Substitutions in a minibinder against an actinomycete ester cyclase

The starting design is a 66-residue helical minibinder, modelled with its third helix lying against an ester cyclase from Actinomycetes. All structures and binding outcomes here come from computation, not measurement.

Target: MNLLEQKYERWNSRDFEGAAACYTEDGTHHDQTLGLTWTPKEFAEFTKLMFDVIPELRFEIVHSFQTDSYVAGELVMYGRFENDIGDVKATGKPLKVHVATFGEIRDGKIHRMTDYYNKLELTGEA

Starting design: MSAISKEFADVVLNDDIDSDELDELFDELLKKVTTSKDKIEFTMPYIVALVIVAEREAEKRKKGLN

Predicted starting complex, target first:
Amino acid sequence: MNLLEQKYERWNSRDFEGAAACYTEDGTHHDQTLGLTWTPKEFAEFTKLMFDVIPELRFEIVHSFQTDSYVAGELVMYGRFENDIGDVKATGKPLKVHVATFGEIRDGKIHRMTDYYNKLELTGEA
Amino acid sequence: MSAISKEFADVVLNDDIDSDELDELFDELLKKVTTSKDKIEFTMPYIVALVIVAEREAEKRKKGLN
Repeated sequence: MNLLEQKYERWNSRDFEGAAACYTEDGTHHDQTLGLTWTPKEFAEFTKLMFDVIPELRFEIVHSFQTDSYVAGELVMYGRFENDIGDVKATGKPLKVHVATFGEIRDGKIHRMTDYYNKLELTGEA
Repeated sequence: MSAISKEFADVVLNDDIDSDELDELFDELLKKVTTSKDKIEFTMPYIVALVIVAEREAEKRKKGLN
């Protein structure tokens, strides 16, 4: 089972600390589409909030591969915006977002992971 | 909820902005983020706001609104 598979198995099981542990201590996660960079701890905390808003959120891996230095894959993110966040009301909108992800491996862990996706799929316009 | 996340809610409720204006607001507010807590708490409201604005734009197109 490669690092991407390990990460998302843990993530889908809501083991966010276990998913963060797939990264090096100084590792980073990048959302290229939104222009955000997260530490693994920040990403784990953000992911908890995502599940509060989108309780059925999950990733499916379509393809993945790993070398000694890189892991990559094609994912689909599923869910539905079911719950409010603060004053912003739940839309009830379903999600289906295709994601390309690339990771650099260091010391047997993800050192730098970057996600690419079409923002219009996030909003449901694509 | 942080003050930054409340700005997104206020804009969505009070202004008829488009997706580009919302993205500009996000970029502007991101420059003000100094803590992990604020970054975490403002990002999800932005994503939900994107969905709301996109639905408004799609409704205009479906109805042929001018």

Along that helix, binder Ile40, Thr43, Met44, Ile47, Val48 and Val51 cover a largely hydrophobic surface that includes target Trp38, Phe46 and Phe81. At the margins, binder Lys39 forms a salt bridge with target Glu42, and binder Asp23, on the second helix, pairs with target Lys119. Each mutant is built from and compared with the incumbent, the best design so far.

What happens with I40F and A54P, both in the third helix? Binder Ile40 rests against target Glu45 and Phe46, and Ala54 against target Thr123 and Glu125. The mutant is predicted to bind far more weakly and is dropped. It cannot be placed reliably on the target, so there are no new contacts to read. Proline, which lacks the backbone hydrogen a helix needs, is a likely cause, though the bulkier phenylalanine may contribute.

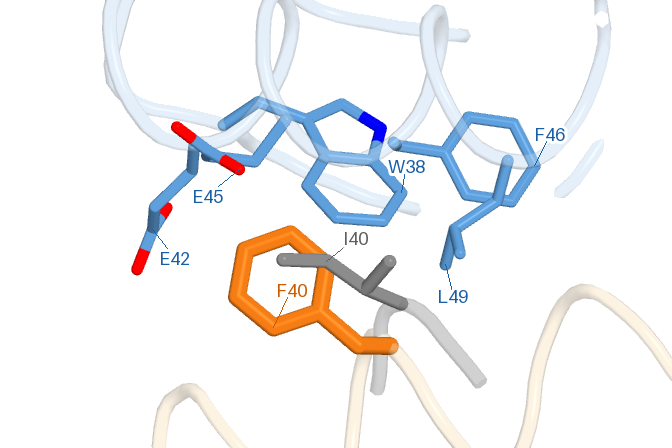
I40F is shown among target Trp38, Glu42, Glu45, Phe46 and Leu49, with the old side chain gray, the new one orange and target residues blue. Each close-up shows one of several predicted models, with close polar atoms joined by dashes; the text goes by what most predictions agree on, which may be fewer bonds.

How do E24R and A58K fare? Neither binder Glu24, in the second helix, nor Ala58, in the third, keeps contact with the target. The pair is predicted to boost binding, and this mutant becomes the incumbent. The new side chains also stay clear, so contacts do not explain the gain. Added positive charge might suit this acidic target.

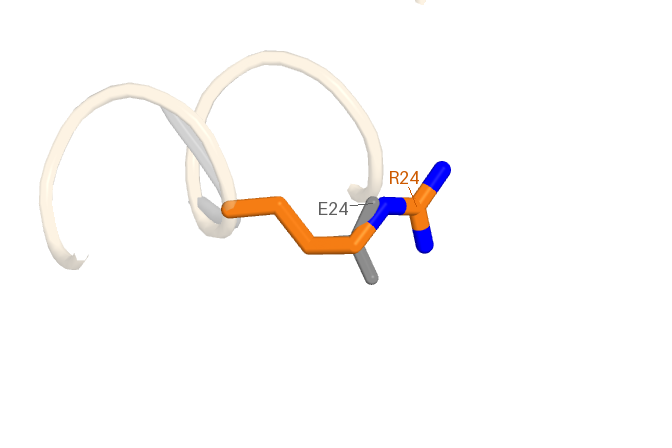
E24R is shown with no target residue near enough to draw.

What comes of combining I40A, V51Q and E55D? In the third helix, binder Ile40 touches target Glu42, Glu45 and Phe46, Val51 meets target Phe81, Thr91 and Lys93, and Glu55 pairs with that lysine. The modelled interface deteriorates, so the incumbent stays. Binder Ala40 no longer reaches target Glu42, while Asp55 keeps the salt bridge. Binder Gln51 adds hydrogen bonds to target Thr91 and the Leu122 backbone, but binder Ile52 and Ile47, respectively, lose touch with those residues. The polar bonds may not repay the lost packing.

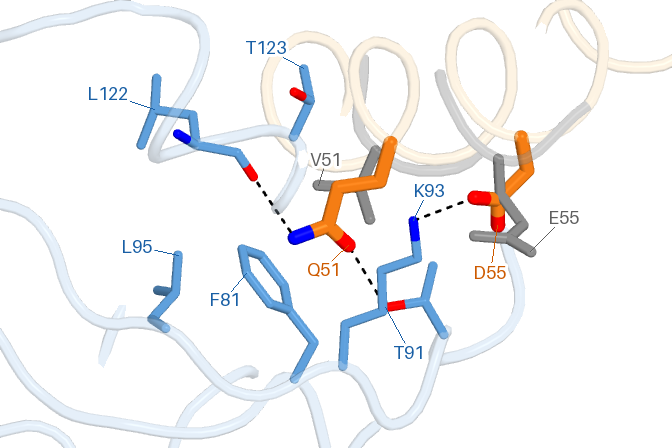
V51Q and E55D appear with target Phe81, Thr91, Lys93, Leu122 and Thr123.

What does F42L do on its own? Binder Phe42 lies in the third helix without consistently touching the target. The mutant is predicted to bind much more tightly and takes over as incumbent. Leu42 makes no lasting contact either, but its neighbours shift: binder Ile40 gains target Trp38 and Leu49, and binder Tyr46 gains target Leu34, while some other contacts lapse. Removing the ring plausibly lets the helix settle better against the target.

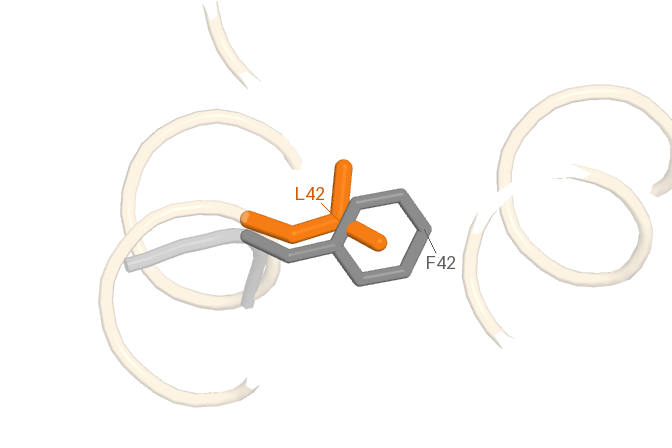
F42L is seen close up, with no target residue within drawing range.

What is the effect of D15E, P45I and L50M? Binder Asp15 sits in a loop, free of the target, while in the third helix Pro45 touches target Ile85 and Leu50 touches target Lys119. The modelled interface improves, and all three are carried forward. Binder Ile45 and Met50 keep the same partners, and Glu15 remains free. Replacing a mid-helix proline probably steadies the binding helix, although no mutant isolates that change.

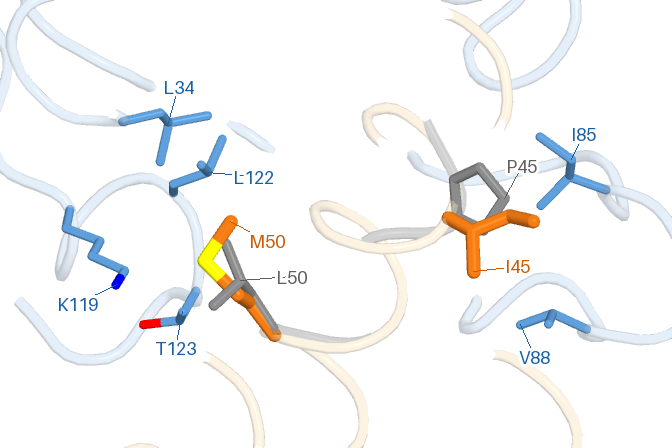
L50M and P45I are drawn with target Leu34, Ile85, Val88, Lys119, Leu122 and Thr123.

Where do E15S, D27Q and E55D lead? Binder Glu15 and the second helix's Asp27 have no regular partner, whereas Glu55 lies along target Lys93 in a salt bridge. The set is predicted to be neutral and is not kept. Binder Ser15 stays free, Gln27 grazes target Leu34, and Asp55 gives up packing but holds the bridge, so the interface seems little disturbed.

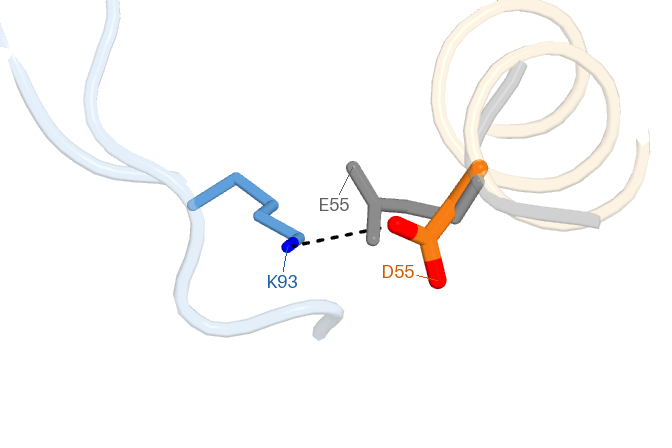
E55D is shown beside target Lys93.

What does K39F do? Binder Lys39, early in the third helix, hydrogen-bonds to the backbone of target Thr37, leans on Trp38 and pairs with Glu42. Predicted binding is about the same, and the incumbent stands. The new ring lies against target Leu36, Trp38 and Glu42, while the lysine's polar bonds vanish, as does the bond from binder Tyr46 to target Lys119. Added packing seems to offset the losses.

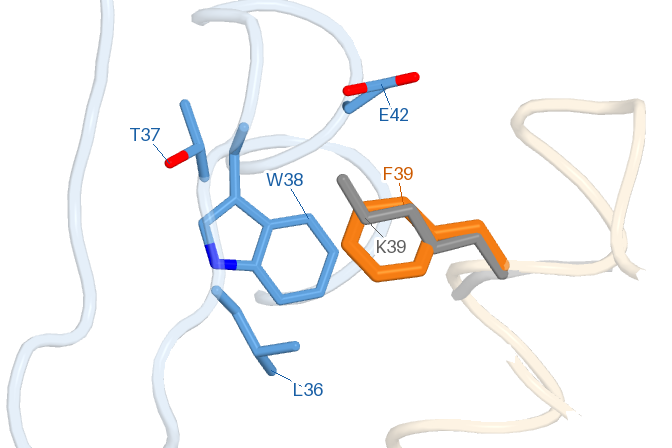
K39F appears with target Leu36, Thr37, Trp38 and Glu42.

How does T43F do alongside V51Q? Binder Thr43, in the third helix, sits against target Trp38 and Phe46, and Val51 against target Phe81, Thr91 and Lys93. The pair is predicted to be strongly deleterious and is discarded. Binder Phe43 additionally reaches target Leu34 and Leu36, and Gln51 makes its earlier hydrogen bonds, but binder Ile47 loses target Leu34. The ring may crowd a snug site. Since both mutants with Gln51 fare poorly, a polar group beside target Phe81 is also suspect.

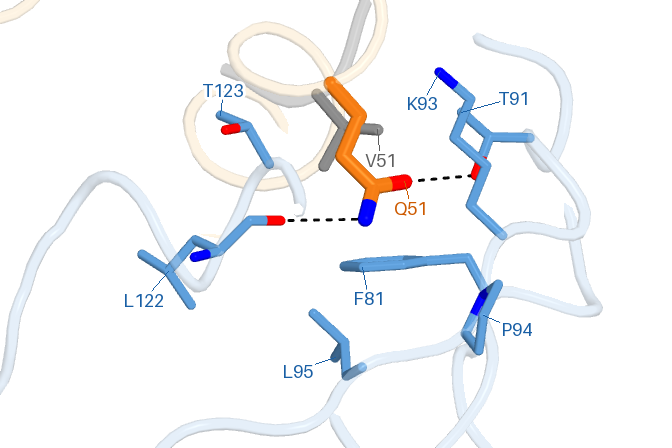
V51Q is shown among target Phe81, Thr91, Lys93, Leu122 and Thr123.

What about L13R, in the first helix? Binder Leu13 touches Asp87 and Val88 in a target loop. The substitution is predicted to be neutral, so leucine stays. Arginine lies against target Asp87 without forming a salt bridge and lets go of Val88, suggesting that this peripheral contact counts for little.

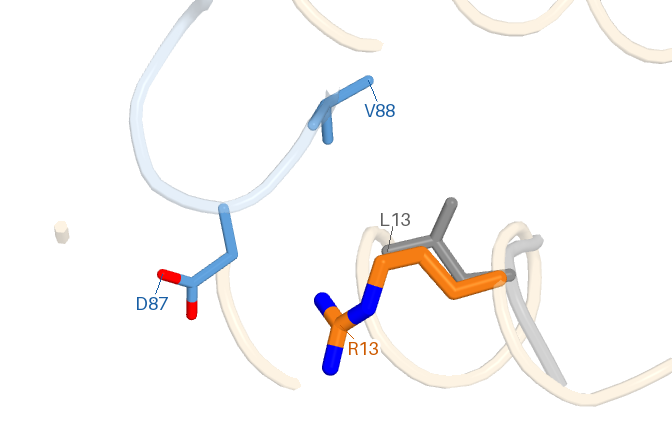
L13R is drawn next to target Asp87 and Val88.

And E55D by itself? Binder Glu55 both rests on target Lys93 and pairs with its charge. The modelled interface is no better or worse, and the incumbent remains. The shorter aspartate keeps only the salt bridge, so the packing looks dispensable. This points to I40A or V51Q as the trouble in their earlier combination with E55D.

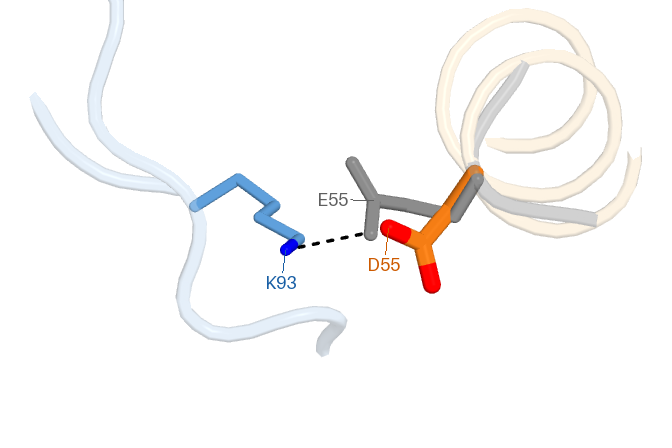
Target Lys93 is shown with E55D.

What follows from M1T, L13Y and I40V? The binder's terminal Met1 touches target Gly86, Leu13 meets target Asp87 and Val88, and Ile40 spans target Trp38, Glu42, Glu45, Phe46 and Leu49. Predicted binding hardly moves, and none is adopted. Binder Thr1 only brushes its partner, and Tyr13 hydrogen-bonds to the backbone of target Lys89. Val40 retains target Glu45, Phe46 and Leu49, apparently enough of that patch.

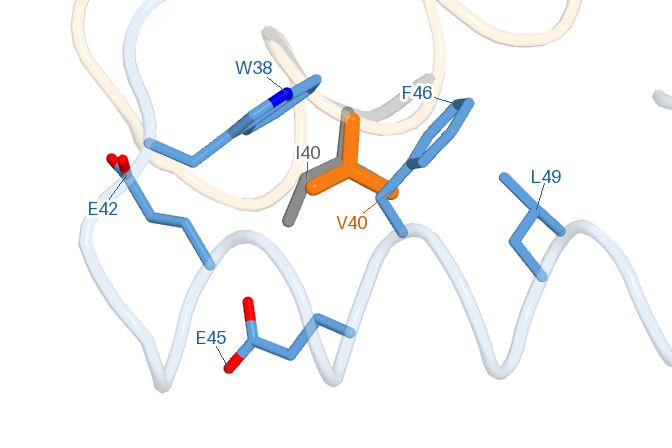
I40V appears among target Trp38, Glu42, Glu45, Phe46 and Leu49.

How do A9V, D27E and E55D act together? Binder Ala9, in the first helix, just reaches target Val88, Asp27 has no lasting partner, and Glu55 lies along target Lys93, paired with its charge. The mutant is predicted to bind about as tightly as the incumbent, which stays. Binder Val9 sits more fully against target Val88, but binder Val48 loses that contact, so one may simply replace the other. Binder Glu27 remains free, and Asp55 again holds the salt bridge.

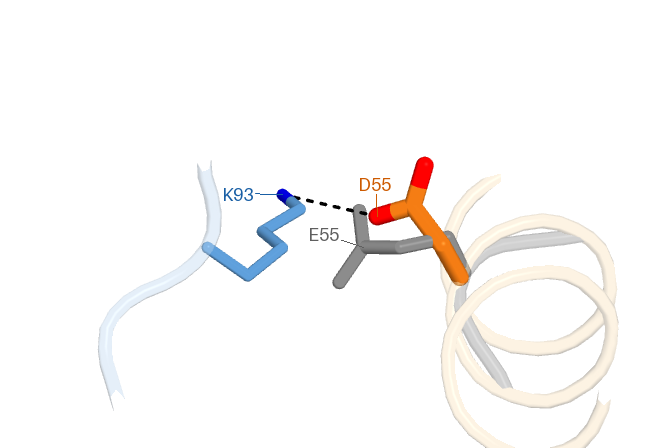
E55D is drawn alongside target Lys93.

How does the design respond to M1G, E41N and M44Q? Binder Met1 touches target Gly86. In the third helix, Glu41 skims target Leu49 and Ile85, and Met44 nestles among target Phe46, Leu49, Met50, Val53 and Ile85. The combination is predicted to diminish binding and is set aside. Binder Gly1 loses contact, and Asn41 still skims target Leu49. Gln44 hydrogen-bonds to that leucine's backbone but loses target Phe46. Burying an amide in a hydrophobic pocket is the likeliest cost, though it is not tested alone.

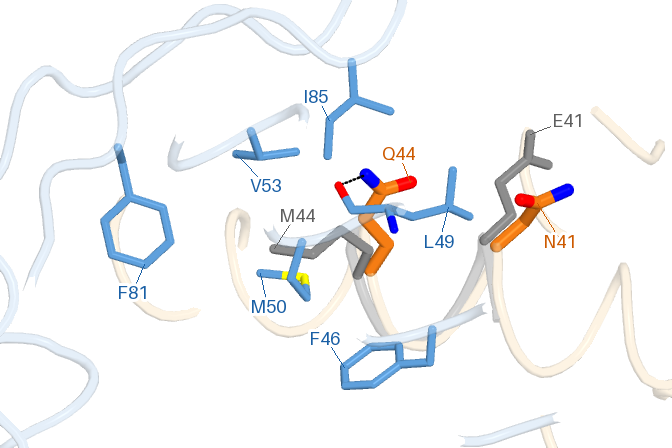
M44Q and E41N are shown among target Phe46, Leu49, Met50, Val53, Phe81 and Ile85.

What results from D23Q, Y46W and M50N? All three binder positions meet target Lys119: Asp23 through a salt bridge, and the third helix's Tyr46 and Met50 through a hydrogen bond and packing, respectively. The modelled interface deteriorates, and the incumbent is retained. Binder Gln23 offers the lysine only a hydrogen bond, Trp46 rests against it and target Leu34, and Asn50 shifts to target Thr123. A looser hold on the lysine is a plausible cause, though no single substitution can be blamed.

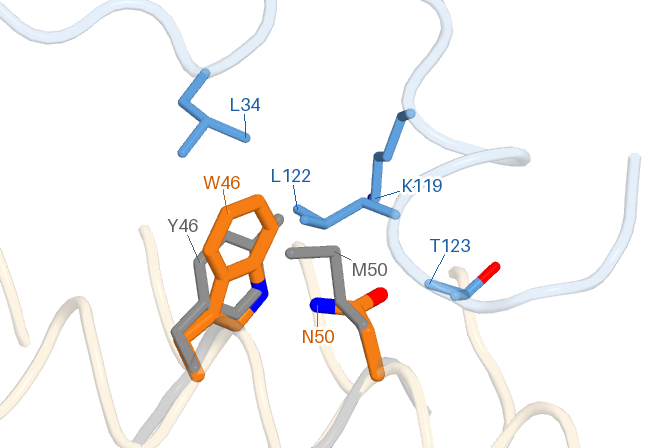
M50N and Y46W appear with target Leu34, Lys119, Leu122 and Thr123.

What if D23N is paired with E55M? Binder Asp23 and Glu55 form salt bridges with target Lys119 and Lys93, respectively. The pair is predicted to be neutral and is not carried forward. Binder Asn23 scarcely reaches its lysine, while Met55 lies against target Thr91 and Lys93. Both bridges are gone, so they may contribute little, or the methionine's packing may make up for them.

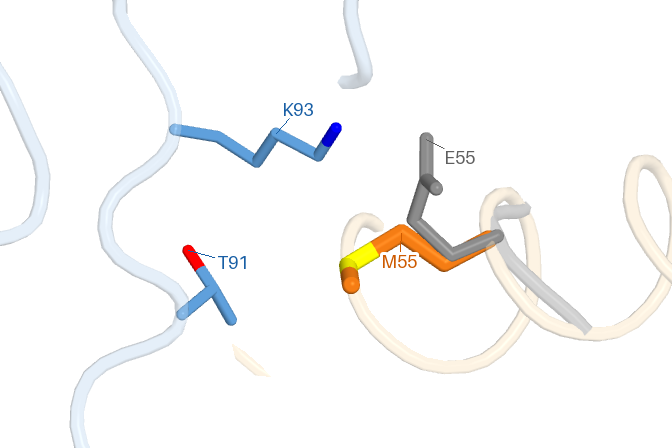
E55M is seen beside target Thr91 and Lys93.

How do K39R, I40R and I45V turn out? Binder Lys39 engages target Thr37, Trp38 and Glu42, Ile40 covers the patch around target Phe46, and Ile45 touches target Ile85. Predicted binding is essentially unchanged, leaving the incumbent in place. Binder Arg39 and Val45 reproduce their predecessors' contacts. Arg40 loses target Glu42 but keeps Trp38, Glu45, Phe46 and Leu49, its long aliphatic stem probably standing in for isoleucine.

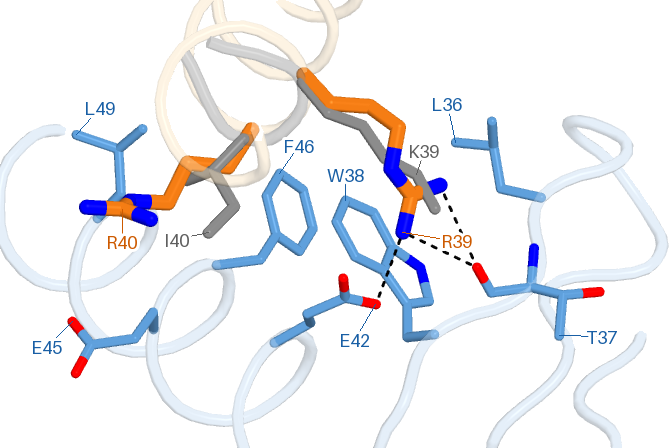
I40R and K39R are drawn with target Thr37, Trp38, Glu42, Glu45, Phe46 and Leu49.

The best design overall carries D15E, E24R, F42L, P45I, L50M and A58K. Its interface is modelled with confidence, and it is predicted to bind far more tightly than the starting design.

Final design: MSAISKEFADVVLNEDIDSDELDRLFDELLKKVTTSKDKIELTMIYIVAMVIVAEREKEKRKKGLN

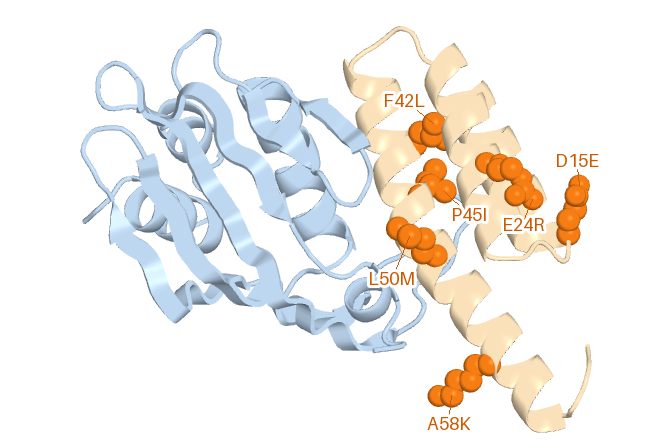
The whole final complex is shown with the target pale blue, the binder pale orange and the side chains that differ from the start as orange spheres.

What does this target want from a binder? The predictions favor a proline-free helix with a mostly hydrophobic face, carried by binder positions 40, 43, 44, 47, 48 and 51. They favor methionine at 44 in the pocket by target Phe46, a small residue such as threonine at 43, and branched aliphatic side chains at 47, 48 and 51 around target Phe81. Binder position 40 accepts isoleucine, valine or arginine, and 45 accepts isoleucine or valine against target Ile85. Residues off the interface matter too: the clearest predicted gain comes from leucine replacing phenylalanine at binder position 42, and basic residues at 24 and 58 help as a pair.

At the rim, binder positions 13, 39 and 55 tolerate varied chemistry, and no single salt bridge tested appears essential. The predictions argue against glutamine at 44 or 51, aromatic rings at 40 or 43, proline at 54, and changing all the partners of target Lys119 at once, although each of these warnings rests on mutants with several substitutions.